The binder covers a patch of Schistosoma nucleoside-diphosphate kinase made of helices, loops and a little strand, where hydrophobic side chains lie among polar and charged ones. Both the complexes and the binding outcomes described here are computed, not measured.

Target: MERTFIMVKPDGVQRGLVGEIIQRFERRGYKLVAIKMMHASEQLLQIHYEALKSLPFFPKLVAYMSSGPVVPMVFEGRKVIENGRTMLGATKPEASCPGSIRETTAKM

Starting nanobody: QVQLVESGGGLVQAGGSLRLSCAASGYTSNIFFVGWFRQAPGKEREGVAAMELDFDIPLYADSVKGRFTISRDKGKNTVYLQMDSLKPEDTATYYCAAYYRTSGGKQYEQWGQGTQVTVSS

Predicted complex (target, then binder):
């Protein structure tokens, strides 16, 4: 009933983390209801981030988002948003996982 | 609407550290980007650091890369700017800005009132 969005960023795809992430959610009984592997074009990103185009950050943002494929996913199940954060380590400081999928603890 | 409150500014000696906070309230669910900007007297406003919030992508101006770290706490609707190894040239009023979307897809910006950072030698 509840749904959460997660995404594997370009460096997570390069490291081969997509399958592990899917397995973690499915082992907890969550249902994968949507998945796409895509490469965002610079033209699409200019539309998607229209309000940011004049900011000094914009060229770096576009370069990162277009640097490789990404894998957006949607999972469904009870408390999937809260438990999804736990499985992906969303409560950890950002300094421990730069530019990649946040990692949950090893004992999962 | 969205309201932003900056805090954490102050006076610090060169080499010191400060952590700025940008707390968002009101209509916060569609914020997709938060940026930190600064303006010193007689100078144009410049970008410092920012975070794209759908994918948690941090972005930095070259002048602060390696010294400043942007982070967020989703539970508190707050974005932080940790400023280490501060230099007198970092002295400025620091502003946060939030960018958000409506259901029709139009994009808007909202600014805070600013917090002063002064770095003495």
């Amino acid at each position: 009933m509840e749904r959460t969005f997660i995404m594997v960023k370009p460096d997570g795809v390069q490291r081969g983390l997509v399958g592990e992430i899917i397995q973690r959610f499915e082992r907890r009984g969550y249902k994968l209801v949507a998945i796409k592997m895509m490469h965002a074009s610079e033209q699409l990103l200019q539309i998607h981030y229209e309000a940011l185009k004049s900011l000094p950050f914009f060229p770096k943002l576009v370069a990162y988002m277009s640097s490789g494929p990404v894998v957006p996913m949607v999972f469904e199940g009870r408390k999937v948003i809260e438990n999804g954060r736990t499985m992906l380590g969303a409560t950890k400081p950002e300094a421990s996982c730069p530019g990649s999928i946040r990692e949950t603890t090893a004992k999962m | 609407q969205v309201q932003l409150v900056e805090s954490g500014g102050g006076l610090v000696q060169a080499g010191g550290s400060l952590r700025l906070s940008c707390a968002a309230s009101g209509y916060t669910s569609n914020i997709f980007f938060v940026g930190w900007f600064r303006q010193a007297p007689g100078k144009e406003r410049e970008g410092v650091a920012a975070m794209e919030l759908d994918f948690d992508i941090p972005l930095y101006a070259d002048s602060v890369k390696g010294r400043f770290t942007i982070s967020r706490d989703k539970g508190k609707n707050t974005v932080y700017l940790q400023m280490d190894s501060l230099k007198p040239e970092d002295t400025a009023t620091y502003y946060c800005a939030a960018y958000y979307r409506t259901s029709g897809g139009k994009q808007y910006e909202q600014w805070g009132q600013g917090t002063q950072v002064t770095v003495s030698s």

Numbering runs sequentially along each chain, without an antibody scheme. Mutations are always the binder's, and the starting design is the first running best.

## Round 1

What happens with E52→V + L59→S in CDR2, where E52 hydrogen-bonds to target Y49 and L59 rests on target F57, K60 and L61? The variant ranks far worse, with no reliable pose. Losing both a hydrogen bond and hydrophobic cover may explain it.

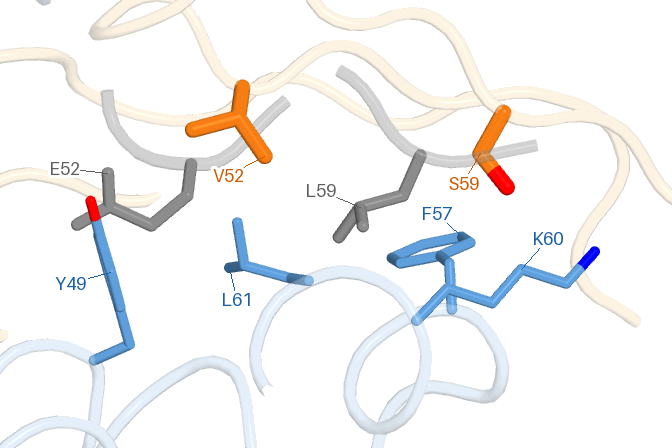
E52→V + L59→S by target Y49, F57, K60 and L61, with old side chains gray, new ones orange and target residues blue. Here and below, any dashes link polar atoms that lie close in one sampled model; the text counts only contacts that most of the models share.

## Round 2

F55 in CDR2 lies against target F5, M7 and M65, and Y99 in CDR3 against target L52 and L55, so how does F55→I + Y99→L fare? It is predicted to impair binding severely, and its placement is uncertain. Both replacements are hydrophobic, so shape may matter.

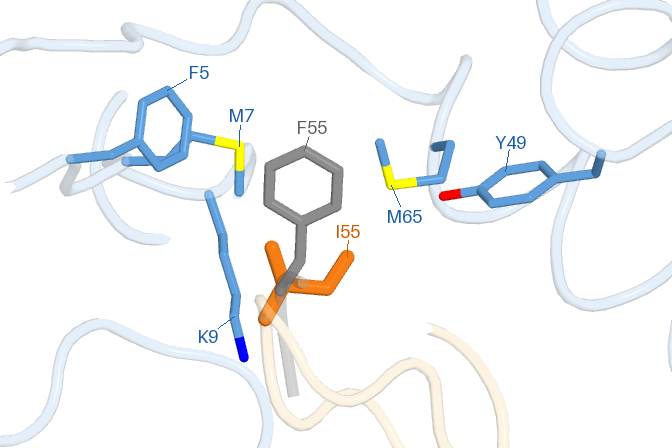
F55→I on the earlier pose, near target F5, M7 and M65.

## Round 3

What about L59→G + Q107→V, which removes the side chain on target F57 and replaces CDR3's hydrogen bonds to the backbone of target H48, E50 and A51? By the model, binding is far less likely. No dependable pose emerges, but glycine presumably leaves a hydrophobic patch uncovered.

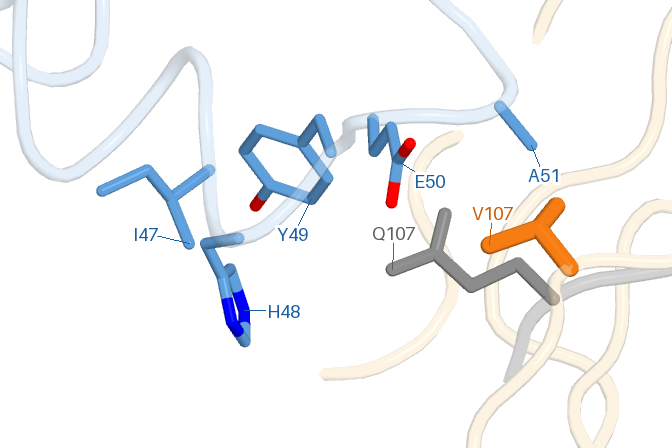
Q107→V on the earlier pose, near target H48, E50 and A51.

## Round 4

How does E52→R + F55→Y do, changing the partners of target Y49 and M7? It ranks far worse, without a settled pose. The reversed charge or a hydroxyl among nonpolar groups could be responsible.

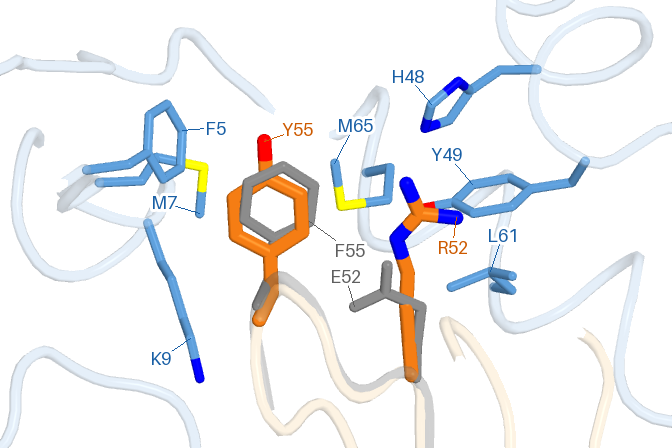
E52→R + F55→Y on the earlier pose, near target M7, Y49 and M65.

## Round 5

CDR2's I57 touches target L61, Y64 and M65, while Y99 covers target L52 and L55; what follows from I57→G + Y99→H? Predicted binding falls sharply, and the pose is unresolved. Both mutations shed hydrophobic surface, a plausible cause.

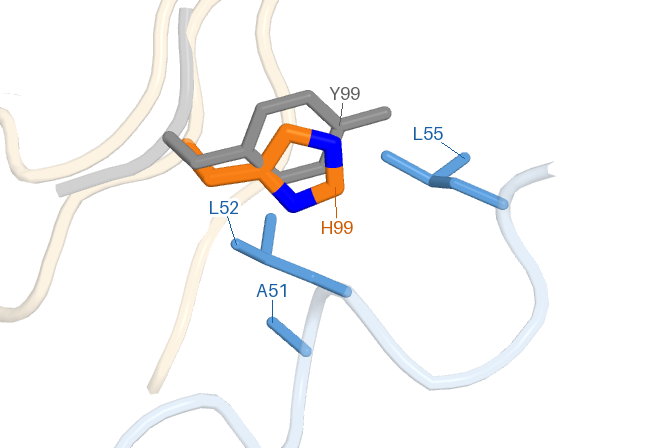
Y99→H on the earlier pose, near target A51, L52 and L55.

## Round 6

What if those same contacts, around target Y64 and L55, receive I57→F + Y99→M? The design ranks worse and cannot be placed with confidence. Hydrophobic character alone seems insufficient.

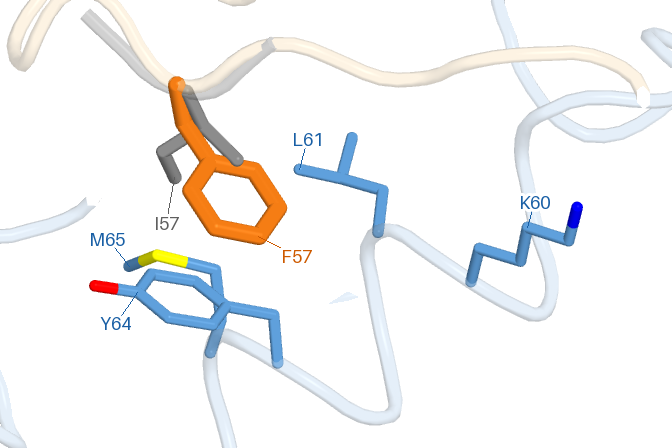
I57→F on the earlier pose, near target L61, Y64 and M65.

## Round 7

F32 in CDR1 leans on target Y49 and L52, and I57 on target Y64; where does F32→L + I57→F land? It ranks far worse, with no trustworthy pose. Sharing I57→F with the previous round makes that ring a suspect, though it is never tested alone.

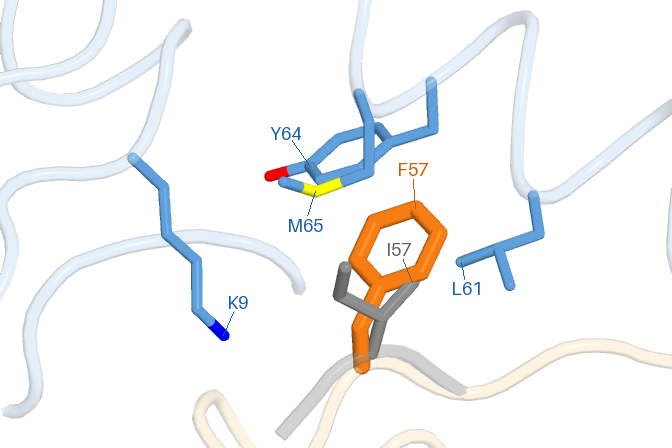
I57→F on the earlier pose, near target K9, L61, Y64 and M65.

## Round 8

Neither D54 in CDR2 nor S103 in CDR3 has a steady target contact, so what does D54→E + S103→P do? It is predicted to improve binding and becomes the running best.

E54 now hydrogen-bonds to target H48, while binder R101 loses its bond to that side chain but keeps one to the backbone. P103 only grazes target E103. Glutamate's longer reach may help, or proline may stiffen the loop; the pairing leaves the credit open.

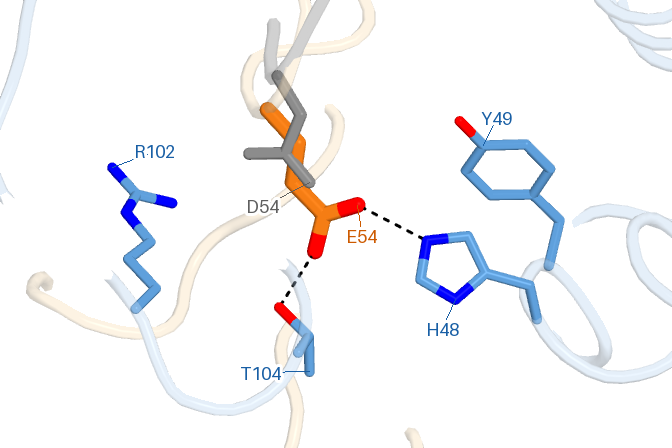
D54→E near target H48, Y49, R102 and T104.

## Round 9

How does F32→E + Y99→V fare, replacing two rings that touch target L52? Binding becomes much less likely, by the model, and the pose is uncertain. A charge and a short side chain probably cover leucine poorly.

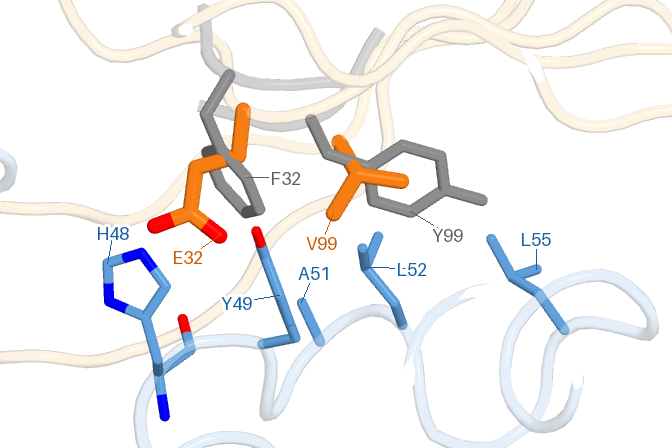
F32→E + Y99→V on the earlier pose, near target Y49, L52 and L55.

## Round 10

With E52 bonded to target Y49 and CDR2's D56 brushing target K9, S96 and C97, what comes of E52→Y + D56→G? The variant ranks far worse and finds no convincing pose. Tyrosine may crowd the site, or glycine may loosen the loop.

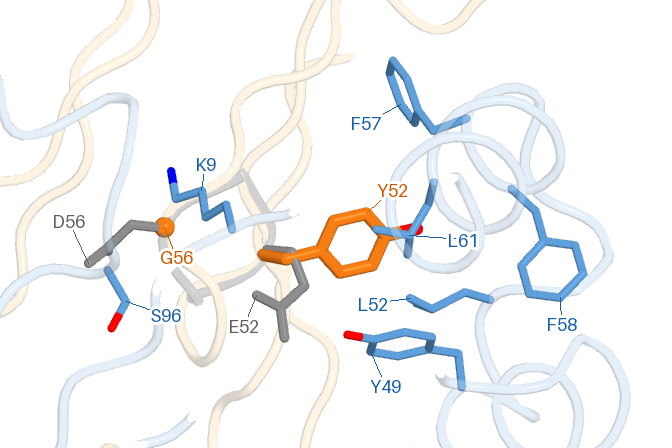
E52→Y + D56→G on the earlier pose, near target K9, Y49 and S96.

## Round 11

What does F55→L + Q107→A do to the ring on target F5, M7 and M65 and the bonds along target H48, E50 and A51? Predicted binding is about unchanged, and the running best stays.

L55 loses target F5 but keeps M7, M65 and a backbone bond to K9. A107 merely brushes target A51. The ring and the glutamine's bonds both look dispensable, unless their effects cancel.

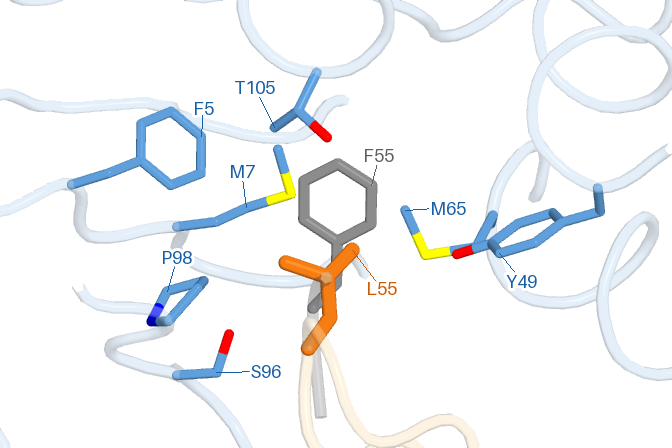
F55→L near target F5, M7 and M65.

## Round 12

L59 rests on target F57, K60 and L61, and P103 grazes target E103; what about L59→E + P103→Y? It ranks about level and is not kept.

E59 retains that packing and hydrogen-bonds to target L61's backbone, while Y103 has no steady contact and binder Y60 loses its backbone bond to target K60. Glutamate's carbon stem may provide cover that serine and glycine could not.

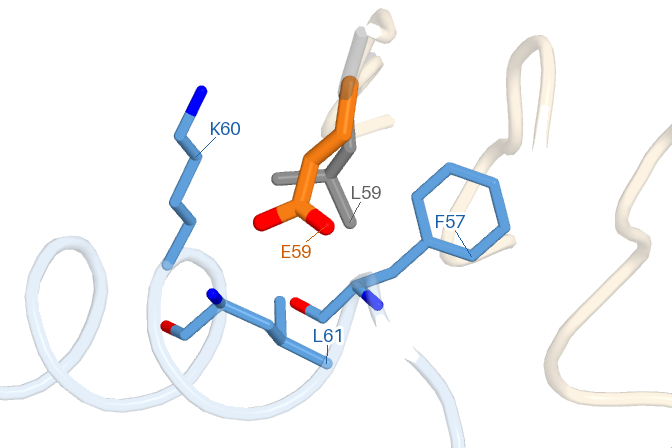
L59→E near target F57, K60 and L61.

## Round 13

How does F55→W + R101→K fare, given F55's seat on target F5, M7 and M65, and CDR3's R101 touching target H48 and T104? It is predicted to impair binding.

The pose shifts, W55 loses target M65, and K101 scarcely reaches target H48. The larger ring may fit poorly, and the lost hydrogen bond may add to the cost.

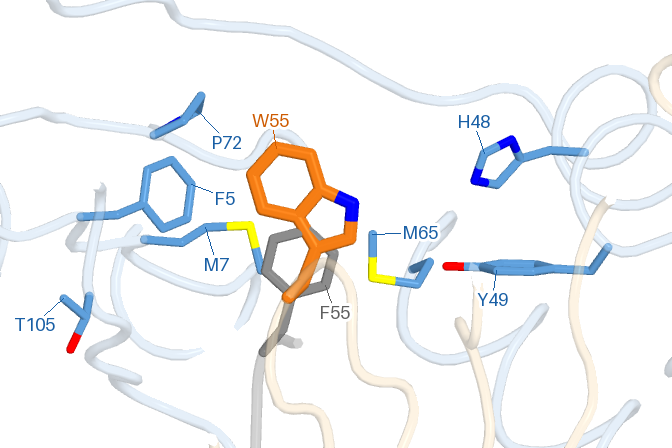
F55→W near target F5, M7 and M65.

## Round 14

What happens when E52→H + R101→Y replaces the hydrogen-bond partners of target Y49 and H48? The design ranks worse.

H52 still bonds to target Y49, and Y101 touches target T104. However, both position 101 and binder E54 lose their bonds to target H48, and binder I57 leaves target L61. Those losses offer a likely explanation.

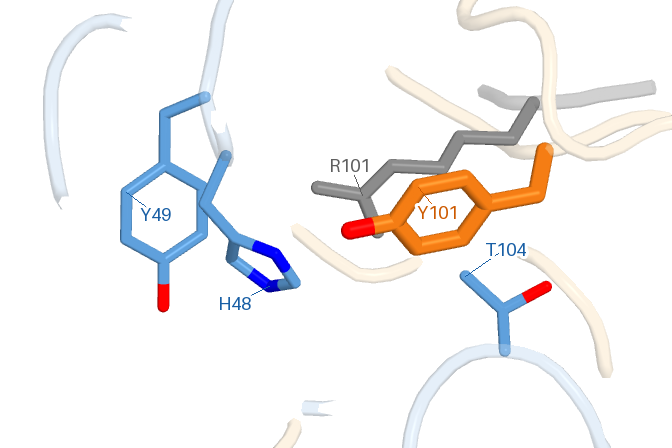
R101→Y near target H48, Y49 and T104.

## Round 15

CDR1's N30 has no steady contact, while Q107 bonds to the backbone of target H48, E50 and A51; what does N30→G + Q107→V bring? By the model it is more likely to bind, and it becomes the running best.

G30 makes no steady contact either, and V107 sits against target A51. Binder F37 moves from target L55 to P56, and binder F32 and Y60 lose contacts with target Y49 and K60, respectively. Valine may suit the nonpolar alanine, or glycine may relax CDR1, but the contacts do not clearly explain the gain. In hindsight, L59→G is the likelier culprit in round 3.

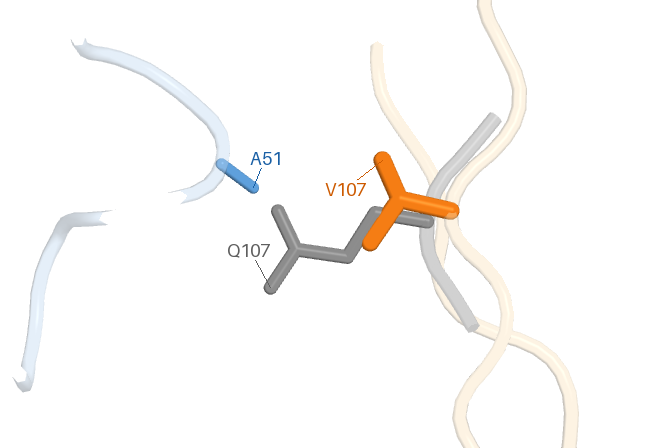
Q107→V by target A51, with the old binder laid onto the new pose.

## Round 16

F55 lies on target F5, M7 and M65, and D56 bonds through its backbone to target K9; how does F55→W + D56→E do? It ranks far worse.

W55 keeps the packing but loses its own backbone bond to target K9. E56 keeps its bond and adds another to target C97's backbone. The extra bulk may strain CDR2, despite the added contact.

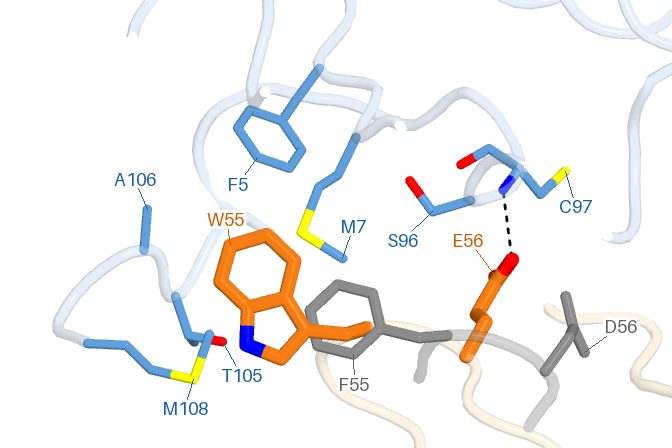
F55→W + D56→E near target F5, M7, S96 and C97.

## Round 17

What about F55→W + I57→L, changing the ring on target M7 and the side chain spanning target L61, Y64 and M65? It is predicted to impair binding greatly.

W55 keeps its contacts and gains a hydrogen bond to target Y49, but L57 touches only target Y64. Isoleucine's branching may fit better, though tryptophan has also accompanied a decline every time.

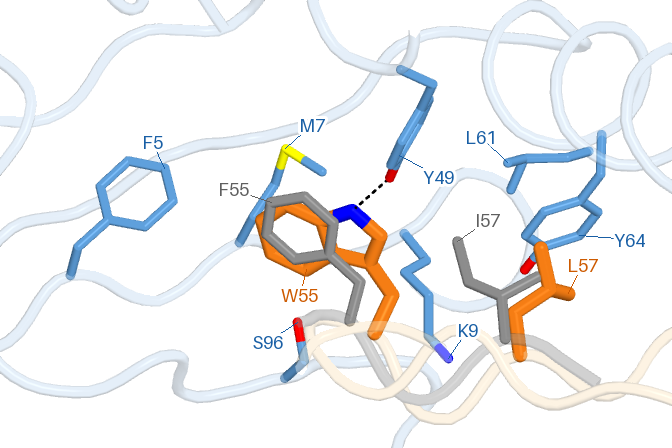
F55→W + I57→L near target M7, Y49, L61 and Y64.

## What this target wants

The best design comes from round 15 and carries N30→G + D54→E + S103→P + Q107→V. It ranks far better than the start, with a moderately confident predicted interface.

Final nanobody: QVQLVESGGGLVQAGGSLRLSCAASGYTSGIFFVGWFRQAPGKEREGVAAMELEFDIPLYADSVKGRFTISRDKGKNTVYLQMDSLKPEDTATYYCAAYYRTPGGKVYEQWGQGTQVTVSS

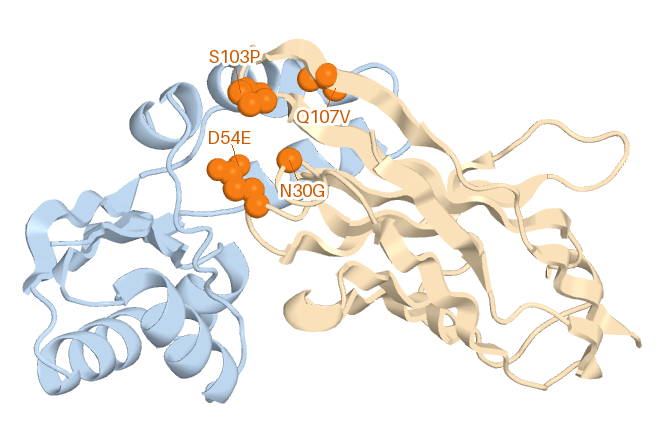
The final complex, target pale blue and binder pale orange, with changed side chains as orange spheres.

The predictions favor keeping hydrophobic cover on the target: binder F32, F33, F37 and Y99 over target L52 through F57, binder F55 on target F5, M7 and M65, and binder I57 on target L61, Y64 and M65. Leucine appears tolerable at binder position 55, and position 59 seems to need a side chain long enough to pack, whether leucine or glutamate.

Around this core, the favored design has binder E52 bonded to target Y49, E54 to target H48 and T105, and the CDR2 backbone to target K9. It also retains R101, salt-bridges D62 to target K60 and puts a small nonpolar V107 on target A51.

The predictions discourage tryptophan at binder position 55, very small residues at 59, and replacing E52, I57 or Y99. Because every mutation comes paired, these preferences remain inferences.